Q: The target is a plasmid stabilization system protein from Myxococcota: MQLELTLRARAEAMEATAWYLEEGELELGLRFAKELKRTFERIVANPFAWTELGSGVRRALVRGFPYAVLYAVEAERIEVFAIMHQRRHPDQWKR

The starting nanobody is: DVQLVESGGGLVQPGGSLRLSCAASESLSSIKVVAWYRQGPGEQRELVAVISSQGIALYADSVKGRFTISRDNAKNMVYLLMSNLRPEDTAVYYCNRLGRKPWGQGTQVTVSS

Structure prediction before any mutation:
């Protein structure tokens, strides 16, 4: 089963990674990118492991960071449509 | 607080080109991502192009190969070069920080014969 990111999710990943690289240390930014990739790998390994939030949306937390990956399982693929900071607005992805 | 102001819209014929500008009120180098959105008549605002502080650009499938986003941090400017324009590109175009309010006034692009 293949995992793909929407343009919005890719942009959000770029923004978060740039934030850690520029506001933190290089190592922190690299660790965020690595842990985000691992989160995608966990989703691919078990797409239904996380609790559904409604309307087919699932949320996987990025370990060690206050970010979540929002995704849905579509037929034979996984679509990541948001990568959101947990402390902002829990429903910002609906916009 | 950084404000982003759009300009450069206009009326063009199908197949034409137009360059939109996005002026930042403060240093653009502190902004991690700038995006161009568009909203056609009766439609929801949609993301069309994104550029990171590191110069990495991403595009919606509908504009890939026709639009080019770029940024000039020294001039605090982001540009959207639109080529081979089609009637369906008609929209109000906005530059924004990934949906953060407030939105600018936008700039109208009309593609019509």
């Amino acid at each position: 089963m293949q995992l793909e990111l929407t343009l919005r999710a890719r942009a959000e990943a770029m923004e978060a990674t740039a934030w850690y690289l520029e506001e933190g240390e290089l190592e922190l930014g690299l660790r965020f990118a690595k842990e985000l990739k691992r989160t995608f790998e966990r989703i691919v390994a078990n797409p239904f492991a996380w609790t559904e939030l409604g309307s087919g949306v699932r949320r996987a937390l990025v370990r060690g960071f206050p970010y979540a990956v929002l995704y849905a399982v579509e037929a034979e693929r996984i679509e990541v449509f948001a990568i959101m900071h947990q402390r902002r607005h829990p429903d910002q992805w609906k916009r | 607080d950084v404000q982003l102001v759009e300009s450069g819209g206009g009326l063009v014929q199908p197949g034409g080109s137009l360059r939109l500008s996005c002026a930042a009120s403060e240093s653009l180098s502190s902004i991690k991502v700038v995006a161009w959105y568009r909203q056609g008549p009766g439609e929801q605002r949609e993301l069309v192009a994104v550029i990171s502080s590191q110069g990495i650009a991403l595009y919606a499938d509908s504009v890939k190969g026709r639009f080019t986003i770029s940024r000039d941090n020294a001039k605090n400017m982001v540009y959207l070069l639109m080529s081979n324009l089609r009637p369906e590109d008609t929209a109000v175009y906005y530059c924004n920080r990934l949906g953060r309010k407030p939105w600018g006034q936008g700039t109208q692009v009309t593609v019509s014969s």

A: All structures and effects on binding here are a prediction model's presumably reasonable guesses, not measurements.

Q: Numbering sequentially along each chain, what does S52K in the binder's CDR2 do?

A: It comes out far behind the starting design in the prediction. Binder Ser52 rests against target Met14, and with lysine there the nanobody cannot be placed reliably. A long, charged side chain probably fits poorly against that methionine.

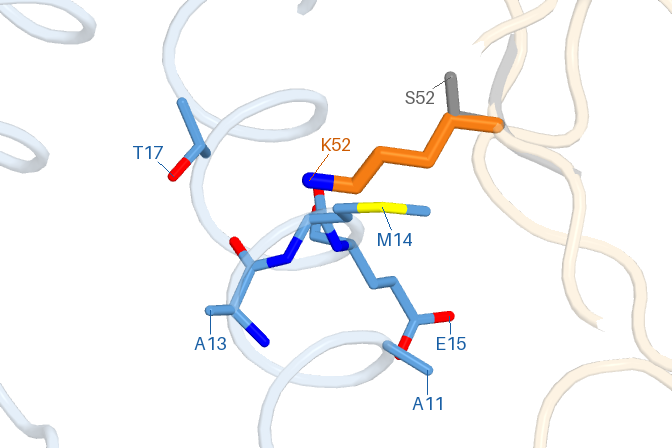
S52K is overlaid on the earlier pose near target Ala11, Met14 and Glu15, with the old side chain gray, the new one orange and target residues blue. Each close-up shows one of several predicted models, with close polar atoms joined by dashes; the text counts only contacts that most of the models share.

Q: What about S52A with G99N in CDR3?

A: This mutant also falls far behind. Binder Gly99 has no stable contact to lose, so the change beside target Met14 is the likelier cause, but there is no dependable pose to confirm it.

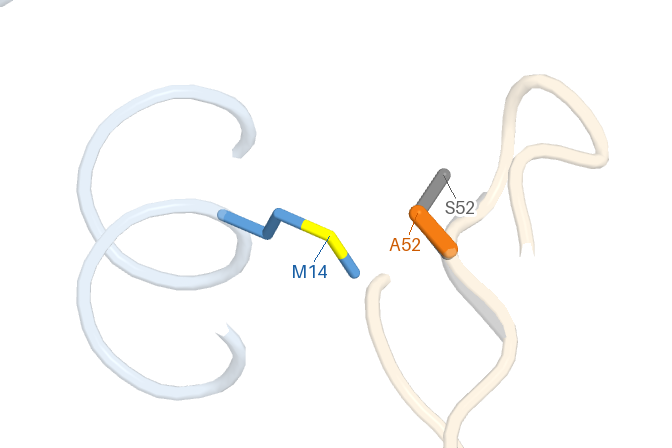
S52A is overlaid on the earlier pose beside target Met14.

Q: And L58E in CDR2 with G99N?

A: That pair comes out ahead in the prediction and becomes the incumbent, the design that further swaps build on. Binder Leu58 lies against target Leu7, Arg10 and Met14. Glutamate gives up Leu7, keeps Met14 and forms a salt bridge with Arg10, while binder Gln54 gains contact with target Ala18. Charge pairing plausibly explains the gain, since binder Asn99 makes no lasting contact, though neither swap is tested alone.

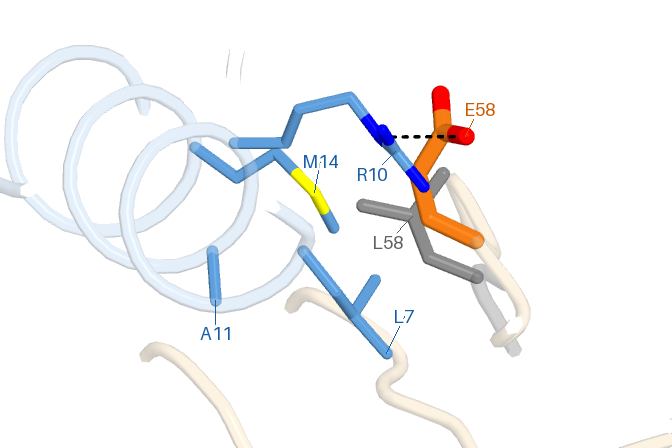
L58E is shown with target Leu7, Arg10 and Met14.

Q: How does K32G in CDR1 fare?

A: The prediction puts it far behind, with no reliable placement. Binder Lys32 lies along target Glu15, Ala18 and Trp19 and forms salt bridges with Glu22 and Glu23. Glycine offers neither the long hydrocarbon stem nor the positive tip that seem to suit this acidic patch.

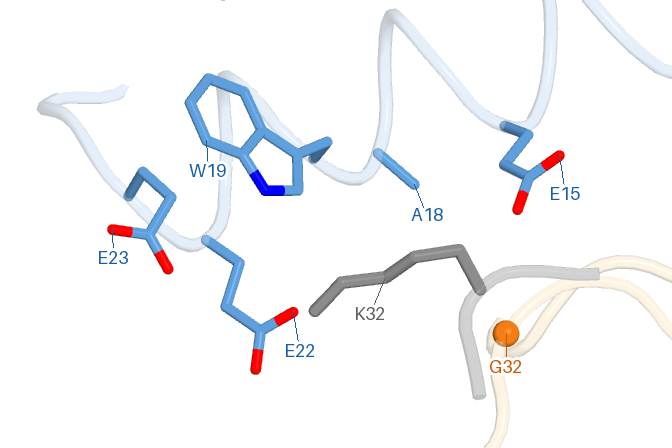
K32G is shown with target Trp19, Glu22 and Glu23.

Q: What happens next door with V33M?

A: It lands far behind. Methionine touches target Met14 and Glu15 as valine does, but binder Lys32, Ser52 and Gln54 lose their respective contacts with target Glu15, Met14 and Ala18. The longer side chain may wedge its neighbors away from the helix.

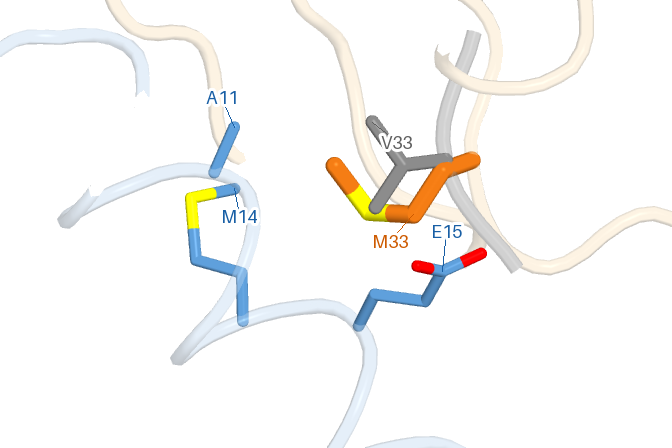
V33M is shown with target Ala11, Met14 and Glu15.

Q: And S53H in CDR2?

A: It too comes out far behind. Binder Ser53 hydrogen-bonds to target Glu22, whereas histidine only grazes Ala18. Binder Gln54 also loses target Ala18 and Glu22, and binder Lys32 loses its bridge to Glu23, suggesting that the ring is too bulky for this polar cluster.

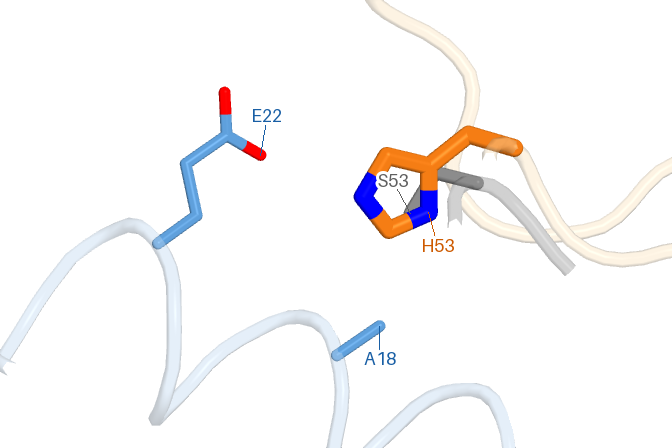
S53H is shown with target Ala18 and Glu22.

Q: Suppose CDR2 takes S52A, Q54G, I56V and E58L together?

A: The mutant ends up far behind and has no trustworthy pose. It removes the side chains that hydrogen-bond to target Glu22 and pair with Arg10, and trims two that touch Met14. The blame cannot be assigned to any one swap.

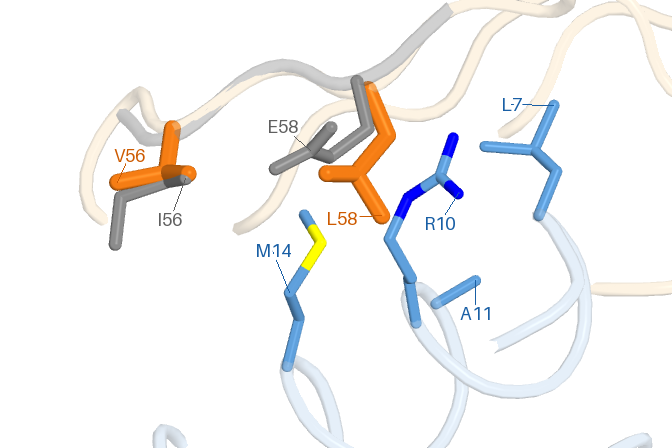
E58L and I56V are overlaid on the earlier pose near target Leu7, Arg10 and Met14.

Q: What of G55N, I56V, A57S and Y59F in the same loop?

A: These come out ahead, and all four join the incumbent. Binder Val56 keeps isoleucine's contact with target Met14, which binder Ser57 now brushes. Binder Phe59 retains a backbone hydrogen bond to target Arg10, and binder Asn55 has no regular partner. Binder Lys64 moves near Arg10, an unhelpful meeting of positive charges, so the contacts do not really explain the gain.

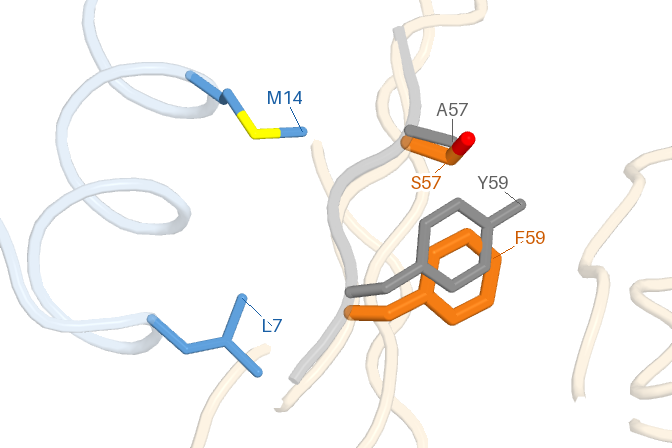
Y59F and A57S are shown with target Leu7 and Met14.

Q: How about R100S in CDR3?

A: It comes out ahead in the prediction and is carried forward. Binder Arg100 has a salt bridge with target Glu15 that serine cannot replace, but binder Asn99 gains a hydrogen bond to target Glu12. Perhaps the smaller residue lets the loop settle better, which would outweigh the lost bridge.

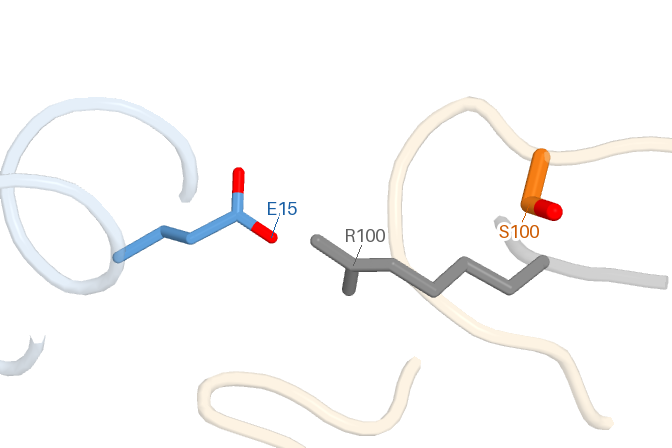
R100S is shown with target Glu15.

Q: What do S53D, F59P, L98V and N99Q do?

A: Together they fall far behind. Binder Asp53 loses the hydrogen bond to target Glu22, which probably repels it, and Pro59, lacking a backbone NH, loses the bond to target Arg10. In CDR3, Val98 keeps target Ala11 and Glu12 but no longer reaches Glu15, while binder Gln99 still bonds to Glu12. Any of these losses could contribute.

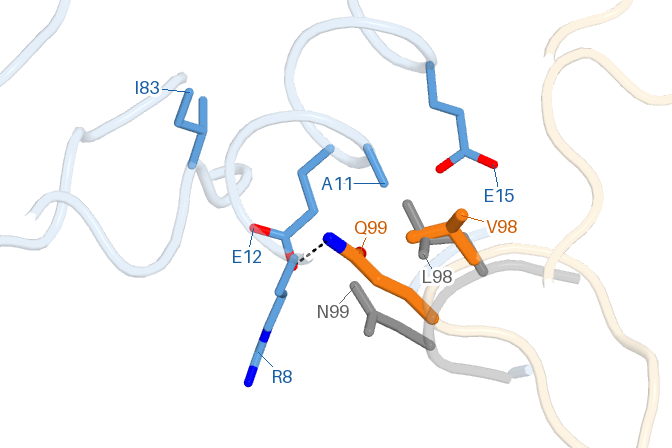
N99Q and L98V are shown with target Ala11, Glu12 and Glu15.

Q: And S52A, Q54R, E58L and F59Y?

A: Far behind is where the prediction leaves them. Binder Gln54 touches target Ala18 and Leu21 and hydrogen-bonds to Glu22, and arginine keeps none of this despite its complementary charge. Binder Leu58 regains target Leu7 but forfeits the Arg10 salt bridge, and binder Tyr59 lacks the backbone bond here. Binder Ala52 still meets target Met14, so the lost polar contacts look the likelier cause.

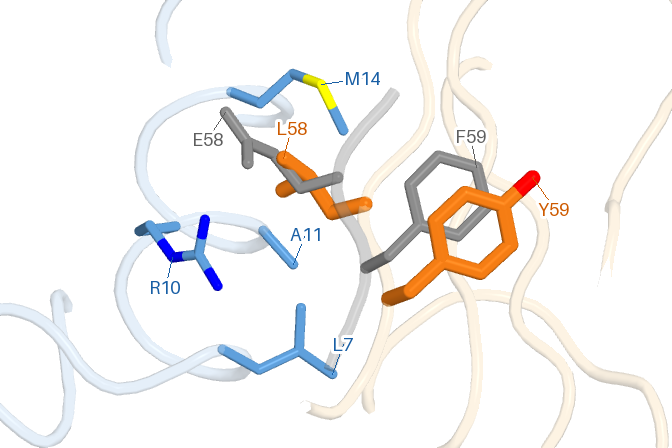
E58L and F59Y are shown with target Leu7, Arg10 and Met14.

Q: Where does K32R with S52A land?

A: It comes out far behind. Binder Arg32 covers the same surface as lysine and bridges to target Glu22, but misses Glu23. Binder Ala52 only skims target Met14, while binder Ser53 loses its bond to Glu22 and binder Gln54 leaves Ala18 and Leu21. Two conservative swaps seem enough to loosen this end of the interface, though their shares are unclear.

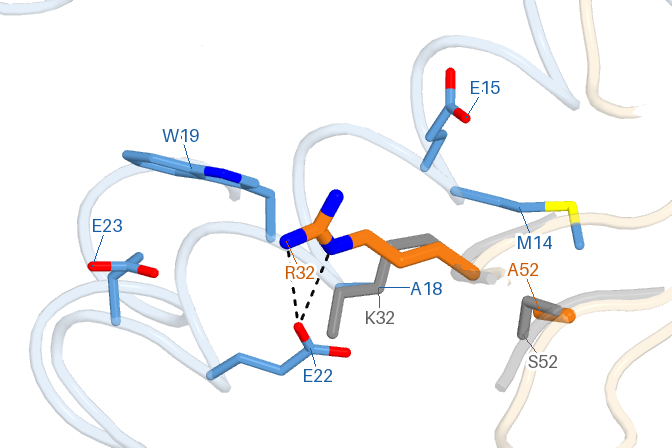
K32R and S52A are shown with target Met14, Glu22 and Glu23.

Q: What about S52N alone?

A: That comes out behind in the prediction. Asparagine keeps contact with target Met14 and adds a hydrogen bond to its backbone. However, binder Val33 loses Met14 and binder Lys32 fits less closely against target Glu22, so making room for the amide may cost more than the bond returns.

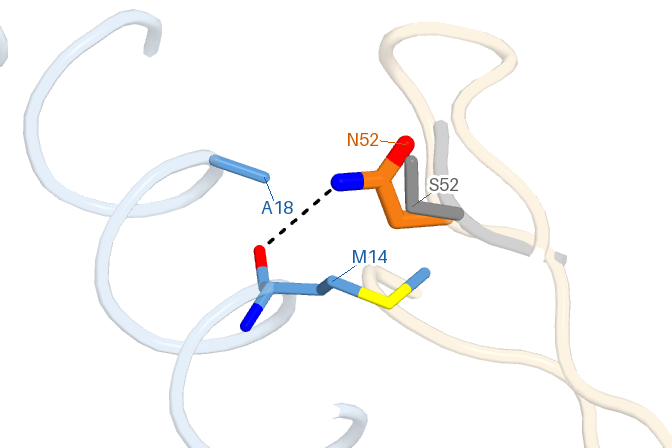
S52N is shown with target Met14 and Ala18.

Q: And S53I with F59Y?

A: The pair finishes behind the incumbent. Binder Ile53 leans on target Glu22 without serine's hydrogen bond, and binder Lys32 loses both its Trp19 contact and its Glu22 salt bridge. Binder Tyr59 keeps the backbone bond to target Arg10, which makes a greasy group beside a carboxylate the main suspect.

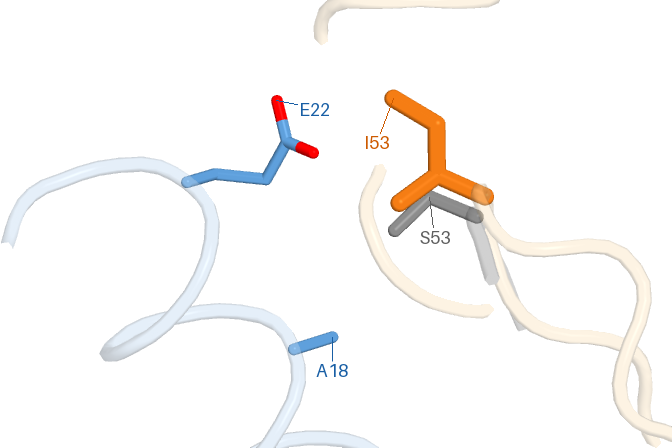
S53I is shown with target Ala18 and Glu22.

Q: What if F59Y comes with N55D instead?

A: They come out about level, and the incumbent stays. Binder position 55 has no persistent contact either way, and the backbone bond to target Arg10 survives. Tyrosine thus seems tolerated, which points further toward S53I in the previous mutant.

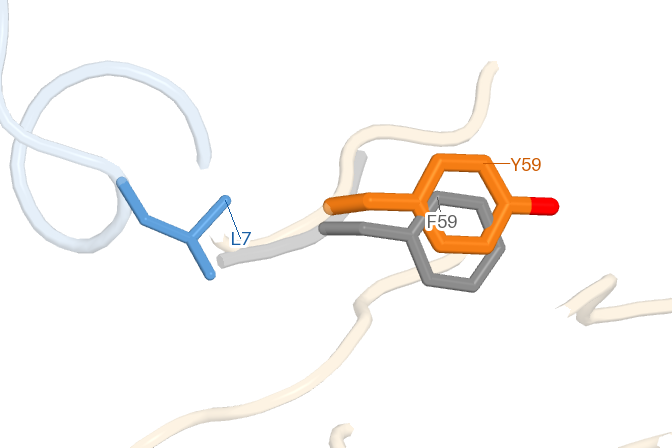
F59Y is shown with target Leu7.

Q: How do K32T and the CDR2 swap V50N fare?

A: They drop far behind, without a credible pose. Threonine is short and uncharged, so it cannot reproduce lysine's bridges to target Glu22 and Glu23. Asparagine puts a polar group where binder Val50 meets the nonpolar Ala11 and Met14 of the target. Either could be responsible.

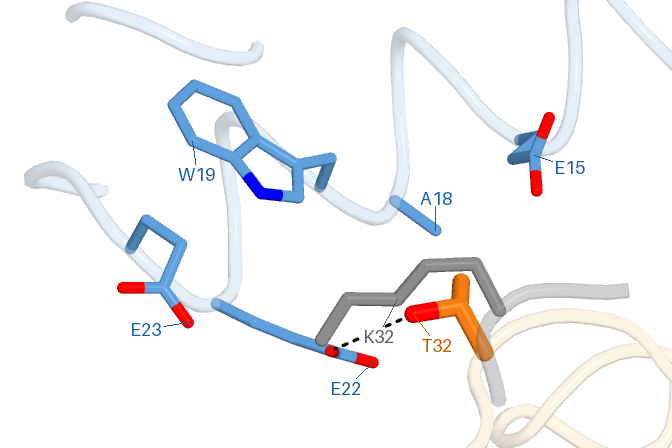
K32T is shown with target Trp19, Glu22 and Glu23.

Q: What comes of V33L, Q54D, F59L and R97S?

A: This mutant comes out far behind in the prediction, and its placement is uncertain. Binder Leu33 may crowd target Met14 and Glu15, and binder Asp54 may repel target Glu22. Arg97 in CDR3 has no consistent target contact, but could matter for loop shape. The effects cannot be separated.

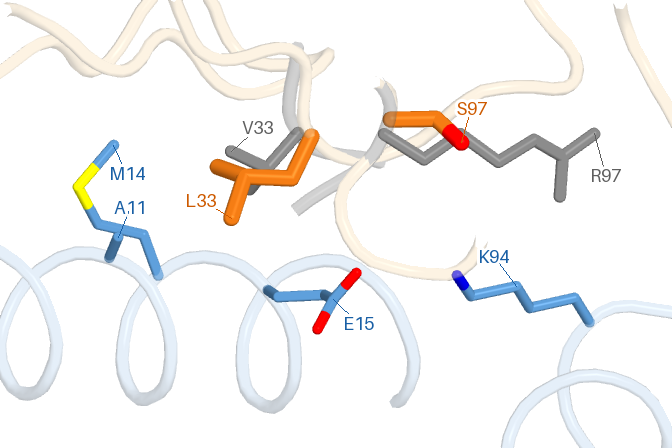
V33L and R97S are overlaid on the earlier pose near target Met14, Glu15 and Lys94.

Q: And E58K, F59L, L98F and N99L?

A: The prediction places them far behind, in a different pose. Binder Lys58 reverses the charge that pairs with target Arg10 and turns up beside Gly24 and Leu26 instead. Binder Phe98 moves to target Met14, Thr17, Leu21 and Leu30, and binder Leu99 trades the Glu12 hydrogen bond for target Met14 and Ala33. The new hydrophobic contacts apparently do not make up for the lost arrangement.

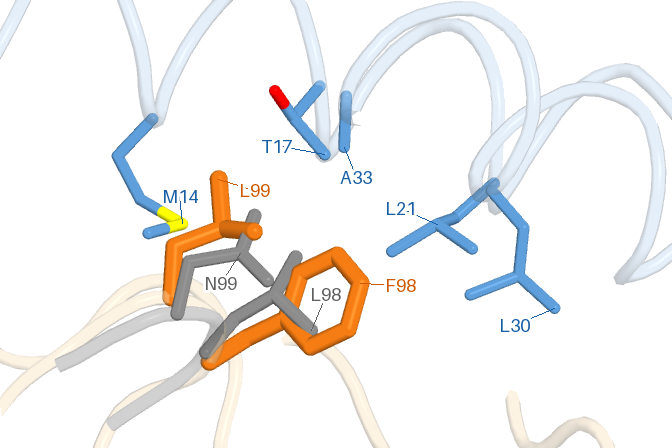
L98F and N99L are shown with the old binder overlaid on the new pose, near target Met14, Leu21, Leu30 and Ala33.

Q: Which design is best overall?

A: It is the incumbent carrying G55N, I56V, A57S, L58E, Y59F, G99N and R100S, which comes out far ahead of the start and has a confidently predicted interface: DVQLVESGGGLVQPGGSLRLSCAASESLSSIKVVAWYRQGPGEQRELVAVISSQNVSEFADSVKGRFTISRDNAKNMVYLLMSNLRPEDTAVYYCNRLNSKPWGQGTQVTVSS

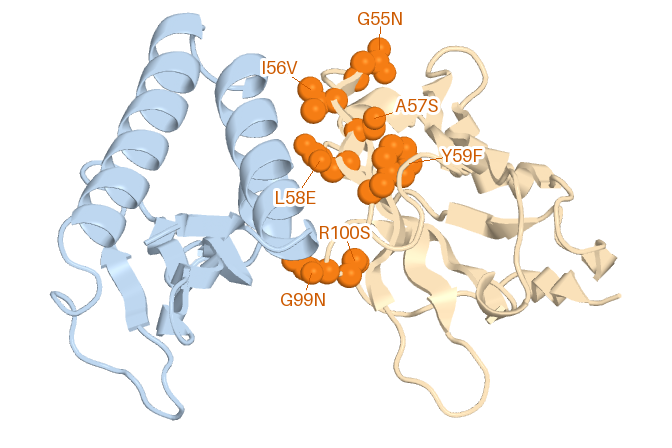
The final complex is shown with the target pale blue, the binder pale orange and the side chains that differ from the start as orange spheres.

Q: So what does this target want from a binder?

A: The predictions favor a binder that follows the helical face from target Leu7 to Glu23, with complementary charges at both ends. Binder Lys32 pairs with target Glu22 and Glu23, supported by the neutral hydrogen bonders Ser53 and Gln54. At the other end, binder Glu58 and the backbone at position 59, with phenylalanine or tyrosine, hold target Arg10.

Between them, the predictions favor compact side chains around target Met14, namely binder Val33, Val50, Ser52 and Val56. Smallness alone may not suffice at 52, since every mutant with alanine there loses, though always alongside other swaps. Binder Leu47 in the framework covers target Leu7 and Arg8, and binder Leu98 covers Ala11, Glu12 and Glu15. Binder Asn99 bonds to target Glu12 when serine replaces arginine beside it.

The predictions argue against extra bulk at binder positions 33, 52 and 53, and against replacing Lys32. Less certainly, because those swaps come in groups, they also disfavor acids facing target Glu22 and giving up the glutamate facing Arg10.